Q: A phenylalanine sits between two aspartates on a strand near the start of ParE, the toxin of an archaeal ParDE toxin-antitoxin system. How does a nanobody meet that site?

ParE target: MFDFDLSDELREWVRSSKDKALVERVKKKIGEIVSRDEETIDGYKNLRKPLEEFKRVHIGNFVLTFRVYKEKRFVFFHSLRHHDEAYRL

Starting nanobody: QVQLVESGGGLVQAGGSLRLSCAASGNLERITGMGWYRQTPGSQRELVATIMAIVGVFAGNTNYVDSVKGRFTISGDNAKNTVYLQMSSLKPEDTAVYYCNLRASRSRRPDTYDYWGQGTQVTVSS

Folding the sequences together gives this model.
């Protein structure tokens, strides 16, 4: 299992969002991602240049963006954005 | 700034049950998990069971060492910031000091800390 952390923005969203069902889906997806091994975690899709260091998954109409530090067995969860906005970073 | 208080150990006959408790206090915002490890003299601590936490709340994701699957259950109480290890069908091989563990992330760094309880003895007689 990978160690992990959330950005301050994502942490606040998890704490304060009124959409409890989406919060639970995001938590479940986080658990799934960090439970991968070093080989299977590479299978997640990357964002396009210049953000290709980030990986992403879809949760309904939202995109959860994260970065994997394989040497440290660590995942940093960056943001949850509506798919219309996820690629404007 | 995290403190862990363990309880619930003791002496029990083989086939019996015990419930361990670990209450956490302090700044728990950044915790990523809690769990139980056990140790016998002359060996390293081994993982027994863990439960994931996300933003100070237990997430229900659990992991067990194979030797305890189906016999031990880890659970969390968010209102009390407490994890439990329900141990059933105890065997003499389960005799050890059981340590509560709390794992937390560091701000601005891709790494984690571990905090440890003082340990509680579990002794299973045959």
């Amino acid at each position: 299992m990978f160690d992990f952390d959330l950005s301050d923005e994502l942490r606040e969203w998890v704490r304060s969002s009124k959409d409890k069902a989406l919060v639970e889906r995001v938590k479940k997806k986080i658990g799934e991602i960090v439970s991968r091994d070093e080989e299977t975690i590479d299978g997640y899709k990357n964002l396009r240049k210049p953000l290709e260091e980030f990986k992403r998954v879809h949760i309904g109409n939202f995109v959860l963006t994260f970065r994997v530090y394989k040497e440290k067995r660590f995942v940093f969860f960056h943001s949850l954005r509506h798919h219309d906005e996820a690629y404007r970073l | 700034q995290v403190q862990l208080v363990e309880s619930g150990g003791g002496l029990v006959q083989a086939g019996g049950s015990l419930r361990l408790s670990c209450a956490a206090s302090g700044n728990l915002e950044r915790i990523t998990g809690m769990g139980w490890y056990r140790q016998t003299p002359g060996s390293q601590r081994e993982l027994v069971a863990t439960i994931m936490a996300i933003v100070g709340v237990f997430a229900g994701n659990t992991n067990y060492v194979d030797s305890v699957k189906g016999r031990f259950t880890i659970s969390g109480d968010n209102a009390k910031n407490t994890v439990y290890l329900q141990m059933s069908s105890l065997k003499p091989e389960d005799t050890a000091v059981y340590y509560c563990n709390l794992r937390a992330s560091r701000s601005r760094r891709p790494d984690t800390y571990d905090y440890w309880g003082q340990g509680t003895q579990v002794t299973v007689s045959s």

A: Nanobody residues Thr32, Met52 and Ile54 gather around that residue, ParE's Phe4, while CDR1 and CDR3 reach the flanking Asp3 and Asp5. Every structure here is modeled, so each effect on binding is a prediction, not a measurement. Numbering is sequential along each chain. Changed residues are the nanobody's, and the partners they touch are ParE's.

Q: The first trial combines R103H, S105R and R106H. Arg103 forms a salt bridge with Asp3, Ser105 hydrogen-bonds to Asp5, and Arg106 grazes Asp5. Does the variant outperform the parent sequence, meaning the best design so far?

A: No, it is predicted to underperform badly. Arg105 bridges both aspartates, but His103 hardly reaches Asp3, His106 loses touch, and nanobody Pro110 leaves Tyr69, Lys72 and Phe74. The new bridges apparently cannot repay those losses.

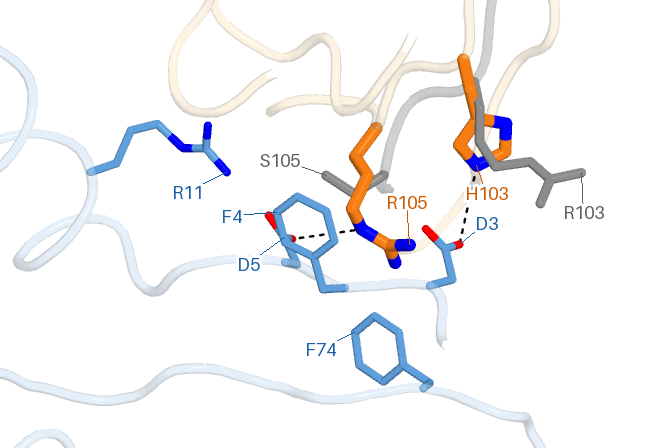
S105R and R103H near ParE's Asp3, Asp5 and Phe74, with old side chains gray, new ones orange and target residues blue. Only one of the repeated predictions is pictured each time, with dashes for its possible hydrogen bonds; only those that persist from model to model count as bonds in the text.

Q: Arg30 pairs with Asp5 near the like-charged Arg11, and Asp111 brushes Phe74. Do R30S and D111S make a weaker binder?

A: Yes, weaker in the model. Ser111 still brushes Phe74, but Ser30 has no salt bridge and nanobody Glu29 stops packing on Arg11. The bridge is probably worth the nearby repulsion.

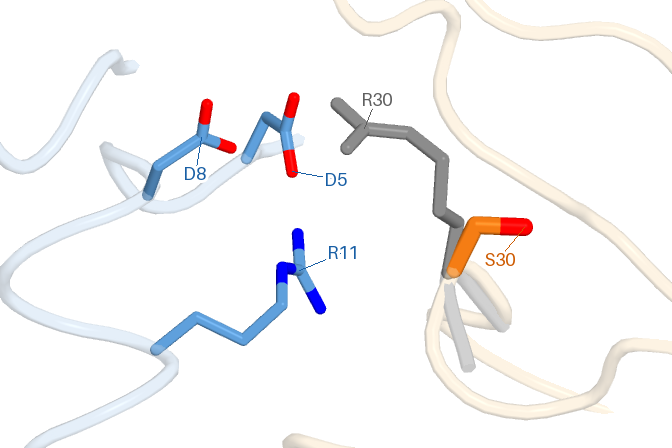
R30S beside ParE's Asp5, Asp8 and Arg11.

Q: Pro110 rests on Tyr69, Lys72 and Phe74. Is it correct to say that P110V, together with D111S, outperforms the parent sequence?

A: Correct, by prediction, and both changes carry forward. The contacts stay the same. Valine may suit this aromatic patch, or shedding a negative charge near an acidic strand may help.

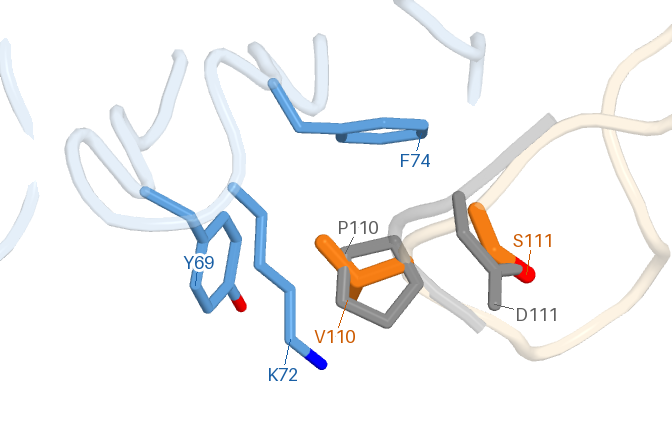
P110V and D111S by ParE's Tyr69, Lys72 and Phe74.

Q: Thr32 lies against Phe4, and Ser111 skims Phe74. Do T32R and S111P push affinity up or down?

A: Predicted affinity falls sharply, and no reliable pose emerges. Arginine may crowd Phe4, or proline may distort CDR3.

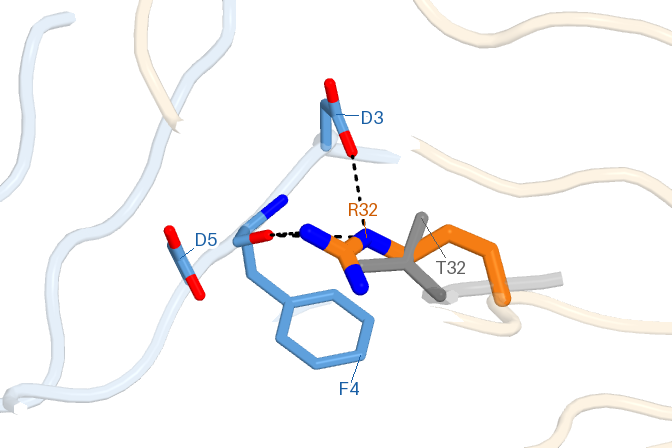
T32R near ParE's Asp3, Phe4 and Asp5.

Q: S105A replaces the serine bonded to Asp5, and V110P restores proline at the aromatic patch. Does this pair beat the parent sequence?

A: No, they are expected to perform alike, so the parent sequence stays. Ala105 still touches Asp5, and Pro110 covers the same three residues. Unless the effects cancel, neither the hydroxyl nor the choice of valine over proline matters much.

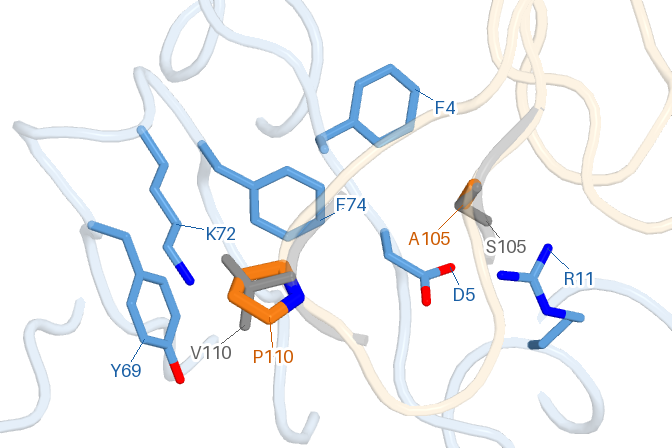
V110P and S105A with ParE's Asp5, Tyr69, Lys72 and Phe74.

Q: Thr32 touches Phe4, while Ser105 and Thr112 hydrogen-bond to Asp5 and Asp3. Do T32M, S105R and T112V weaken binding?

A: Yes, greatly, the prediction says, and the complex has no dependable arrangement. Long side chains at 32 and 105 may not fit against the strand.

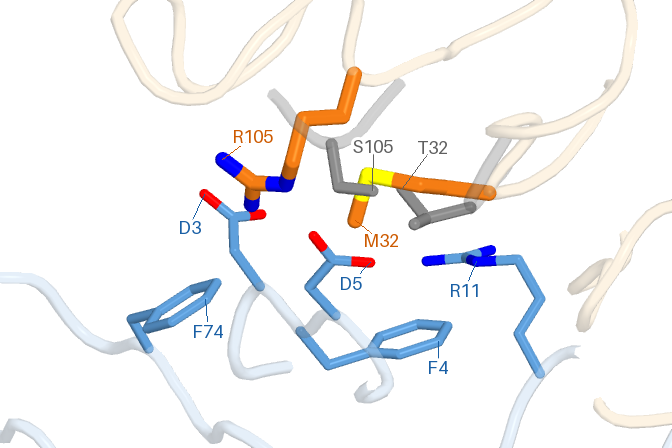
S105R and T32M near ParE's Asp3, Phe4 and Asp5.

Q: S105A and T112V replace those same two hydrogen-bonding residues, and A53V alters one that grazes Phe4. Is it fair to say this variant binds better?

A: Yes, it is computed to bind better and becomes the parent sequence. Ala105 and Val112 pack on their aspartates, while Val53 still only grazes Phe4. The hydrogen bonds seem dispensable, perhaps because water serves those carboxylates equally well, but no single change can take the credit.

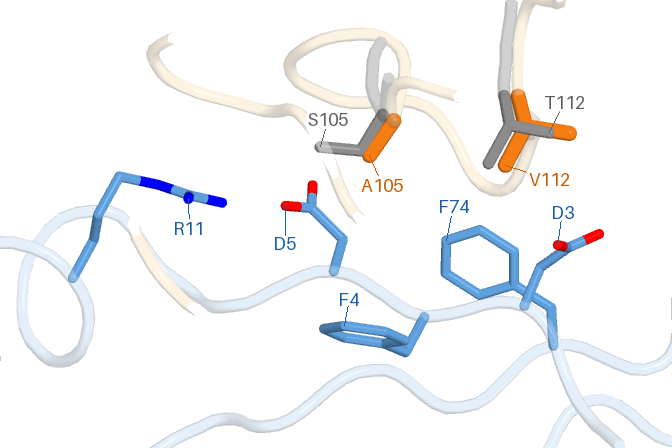
S105A and T112V beside ParE's Asp3 and Asp5.

Q: Glu29 now bridges to Arg15 and has a backbone hydrogen bond with Arg11. Ile54 touches Phe4, Lys27 and Ile30, while Arg106 and Ser111 lightly touch Asp5 and Phe74. Which way do E29D, I54V, R106N and S111R move affinity?

A: Far down, as modeled. Asp29 loses Arg15, Val54 loses Ile30, and nanobody Met52 leaves Val34, although CDR3 gains hydrogen bonds to Asp5 and Lys72. The shorter side chains probably lack reach.

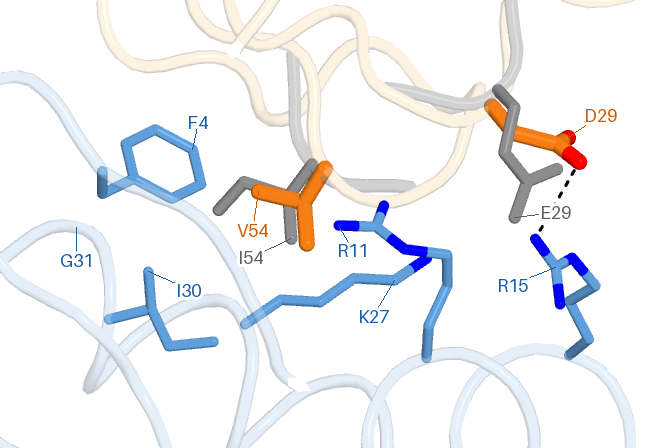
I54V and E29D with ParE's Phe4, Arg11, Arg15, Lys27 and Ile30.

Q: Thr32 sits on Phe4, and Val57 just reaches Lys27. Do T32V and V57D outperform the parent sequence?

A: No, the prediction is about even, and neither is kept. Val32 maintains the Phe4 contact. Asp57 pairs with Lys27 but approaches Glu24, while nanobody Ile54 and Val55 lose Phe4 and Arg11. Gains and losses may cancel.

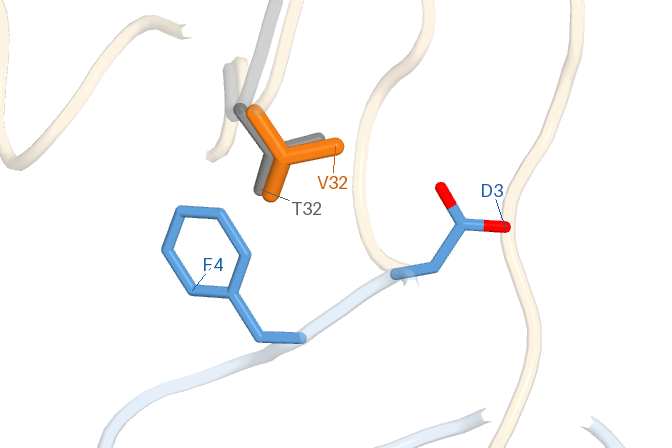
T32V next to ParE's Asp3 and Phe4.

Q: Arg30 now bridges Asp5 and Asp8, Ile54 lies among Phe4, Lys27 and Ile30, and Arg108 skims Asp8. Do R30N, I54T and R108L make binding weaker?

A: Yes, much weaker by prediction, with no convincing pose. Removing two positive charges near aspartates and adding a hydroxyl at a greasy spot could each contribute.

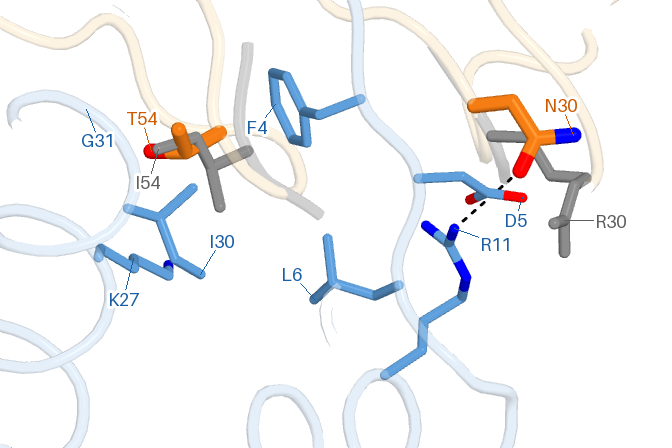
I54T and R30N near ParE's Phe4, Asp5, Lys27 and Ile30.

Q: T32E and S111R replace the residues on Phe4 and beside Phe74. Is it correct that they improve binding?

A: Incorrect; predicted binding is far poorer and the placement is uncertain. Glutamate would bring negative charge to an aromatic ring flanked by aspartates, though Arg111 may share the blame.

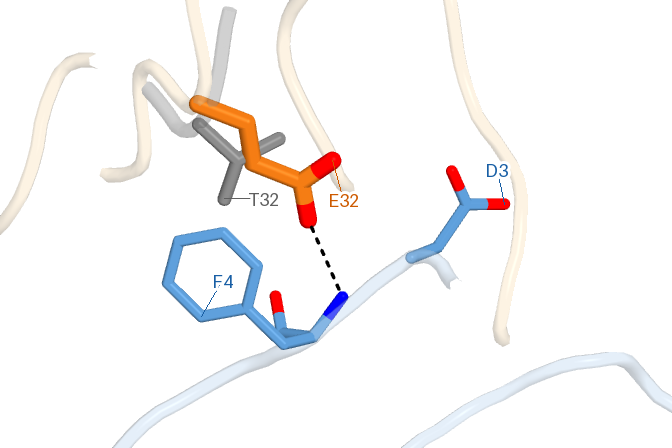
T32E beside ParE's Asp3 and Phe4.

Q: Val53 grazes Phe4, and Arg109 and Ser111 graze Phe74. What is your view of V53Y, R109L and S111L: up or down?

A: Well down, in the model. Tyr53 gains nothing and neither leucine holds a contact, though nanobody Ser107 and Val112 pick up Asp5 and Phe74. The contacts do not explain so large a drop.

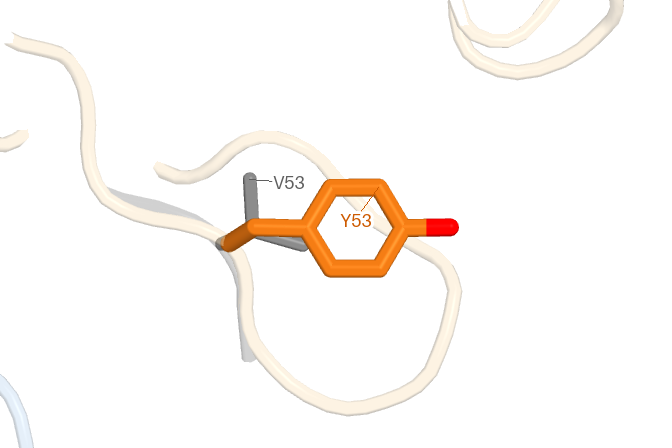
V53Y, with no ParE residue close enough to be drawn.

Q: R30G, I54Q and R106G replace the bridge to Asp5 and Asp8, the packing around Ile30, and a slight Asp5 contact. Does this variant do better than the parent sequence?

A: No, it is predicted to do far worse, in a different pose. Both glycines lose contact, and Gln54 hydrogen-bonds to Arg11 and the Phe4 backbone, leaving Lys27 and Ile30. Those bonds seem a poor substitute for the lost bridges and packing.

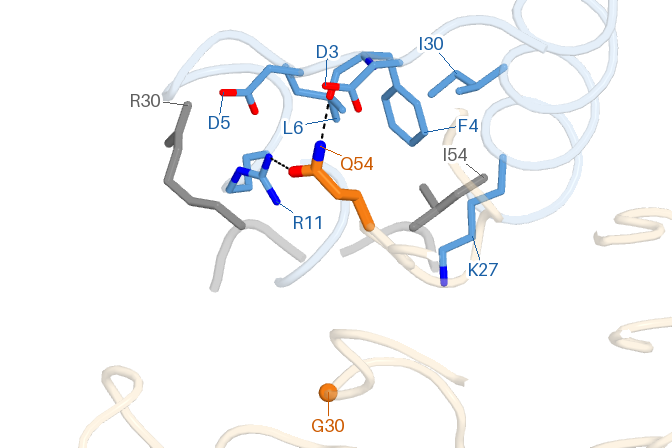
I54Q and R30G with ParE's Phe4, Asp5, Arg11, Lys27 and Ile30.

Q: Glu29 pairs with Arg15, and Arg103 with Asp3. Do E29D and R103Y weaken the binder?

A: Yes, the computed loss is large, and no pose is trustworthy. Aspartate may fall short of Arg15, and tyrosine offers Asp3 no positive charge.

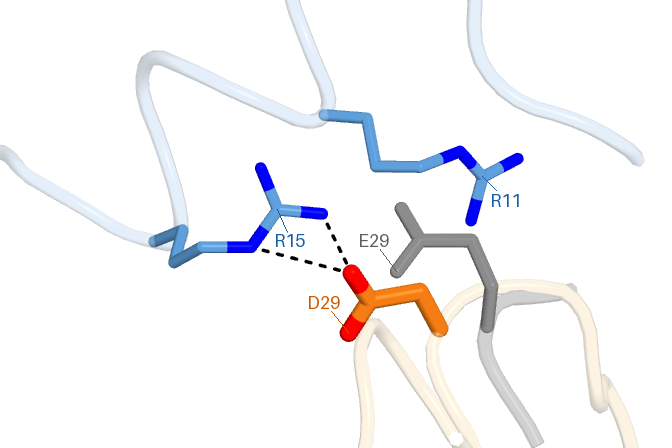
E29D near ParE's Arg11 and Arg15.

Q: Arg30 and Arg103 hold the aspartates, Val55 packs on Arg11, Val14 and Arg15, and Val112 meets Asp3. Can we say that R30S, V55K, R103Q and V112L outperform the parent sequence?

A: No, they fall far behind in the prediction, without a settled pose. Both bridging arginines are gone, and lysine would face two ParE arginines, a likely repulsion.

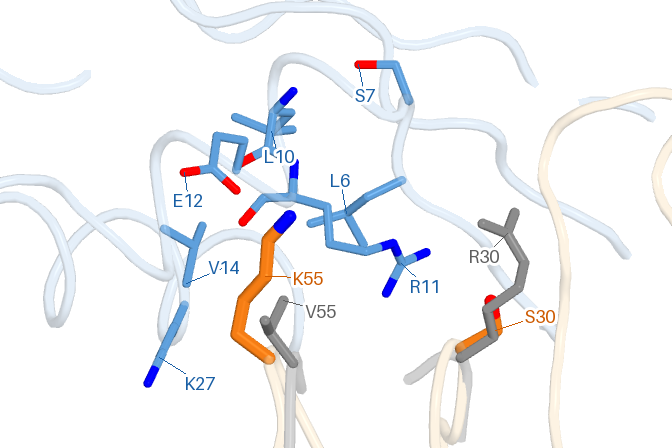
V55K and R30S, laid onto the earlier design's pose, with ParE's Arg11, Val14 and Lys27.

Q: Glu29 contacts Arg11 and Arg15, Thr32 Phe4, Ser111 the edge of Phe74, and Val112 Asp3. Do E29Q, T32M, S111W and V112K raise or lower affinity?

A: They are expected to lower it steeply. Met32 touches Asp3 and Phe4, but Gln29 and Trp111 have no lasting partner, and Lys112 meets Asp3 without a salt bridge. Losing the Glu29 contacts is one plausible cause.

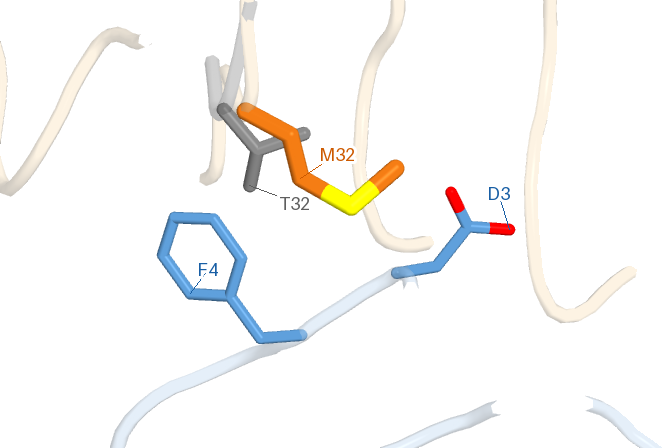
T32M by ParE's Asp3 and Phe4.

Q: Thr32 touches Phe4, Met52 touches Phe4, Gly31 and Val34, and Ala104 and Ser107 have no steady partner. Do T32V, M52V, A104K and S107R outperform the parent sequence?

A: Yes, they are predicted to, and all four carry forward. Val32 keeps Phe4, Val52 packs on Met1, Phe4 and Val34, and Arg107 bridges to Asp8, while Lys104 stays free. Nanobody Ile54 leaves Phe4, but framework Asn61 and Asn63 reach Gly31 and Met1. The added bridge and a closer fit may both help.

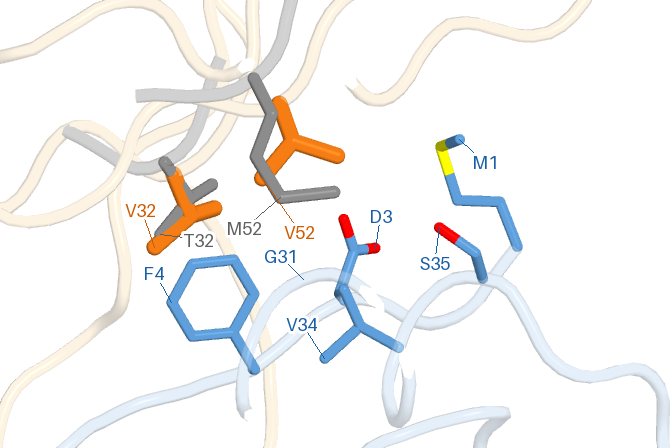
M52V and T32V among ParE's Met1, Phe4, Gly31 and Val34.

Q: Arg30 bridges Asp5 and Asp8, Ala105 rests on Asp5, and Arg109 brushes Phe74. Do R30D, A105D and R109N give a weaker binder?

A: Yes, far weaker as modeled, with no credible pose. Two new carboxylates would face ParE's aspartates and probably repel them.

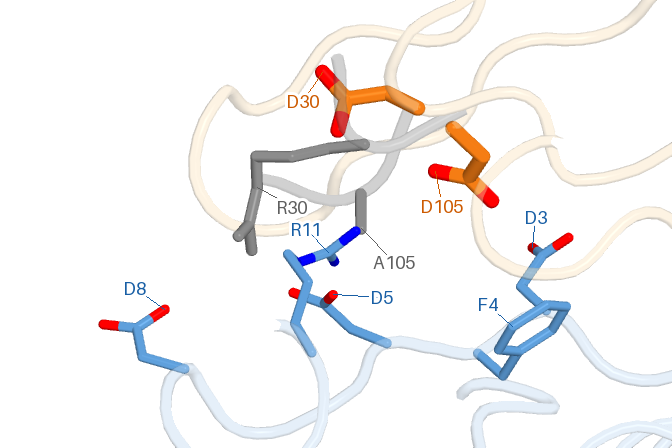
A105D and R30D near ParE's Asp3, Asp5 and Asp8.

Q: Val32 and Val52 share Phe4, Val55 lies on Arg11, Val14 and Arg15, and Ala105 touches Asp5. Is it correct that V32L, V52T, V55R and A105T improve on the parent sequence?

A: Incorrect; predicted binding drops greatly and the pose is unresolved. Arg55 may repel ParE's arginines, and the other changes may disturb close packing.

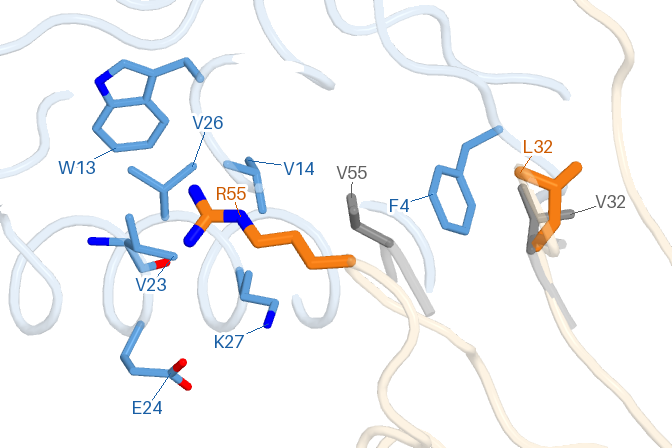
V55R and V32L, laid onto the earlier design's pose, with ParE's Phe4, Val14 and Lys27.

Q: Which design is best overall?

A: The one carrying T32V, M52V, A53V, A104K, S105A, S107R, P110V, D111S and T112V. It is predicted to bind far better than the start, with a confidently modeled interface.

Final nanobody: QVQLVESGGGLVQAGGSLRLSCAASGNLERIVGMGWYRQTPGSQRELVATIVVIVGVFAGNTNYVDSVKGRFTISGDNAKNTVYLQMSSLKPEDTAVYYCNLRKARRRRVSVYDYWGQGTQVTVSS

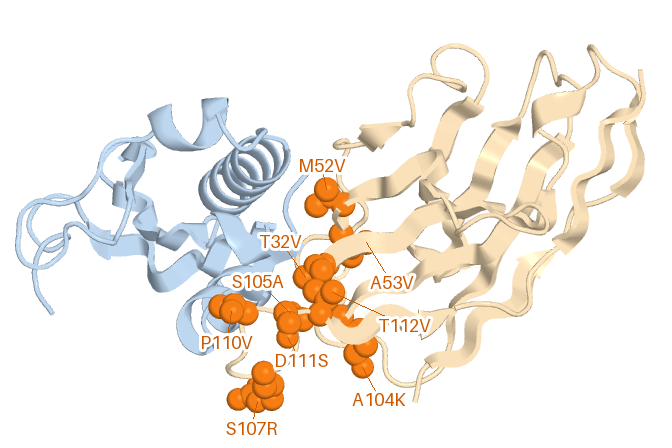
The final complex, with ParE pale blue, the nanobody pale orange and side chains that differ from the start as orange spheres.

Q: What does ParE want from a binder?

A: The predictions favor arginines at nanobody positions 30, 103 and 107, facing ParE's Asp3, Asp5 and Asp8. They also favor compact nonpolar packing: Val32 and Val52 on Phe4, Ile54 on Lys27 and Ile30, Val55 around Val14, and valine or proline at 110 on Tyr69, Lys72 and Phe74. Ala105 and Val112 suffice against the aspartates, without hydrogen bonds.

They disfavor replacing Glu29, Arg30 or Arg103, and placing long side chains at 32 or 105, acids opposite the aspartates, polar residues at 54 or positive charge at 55. Since the changes come in groups, each single-position preference remains an inference.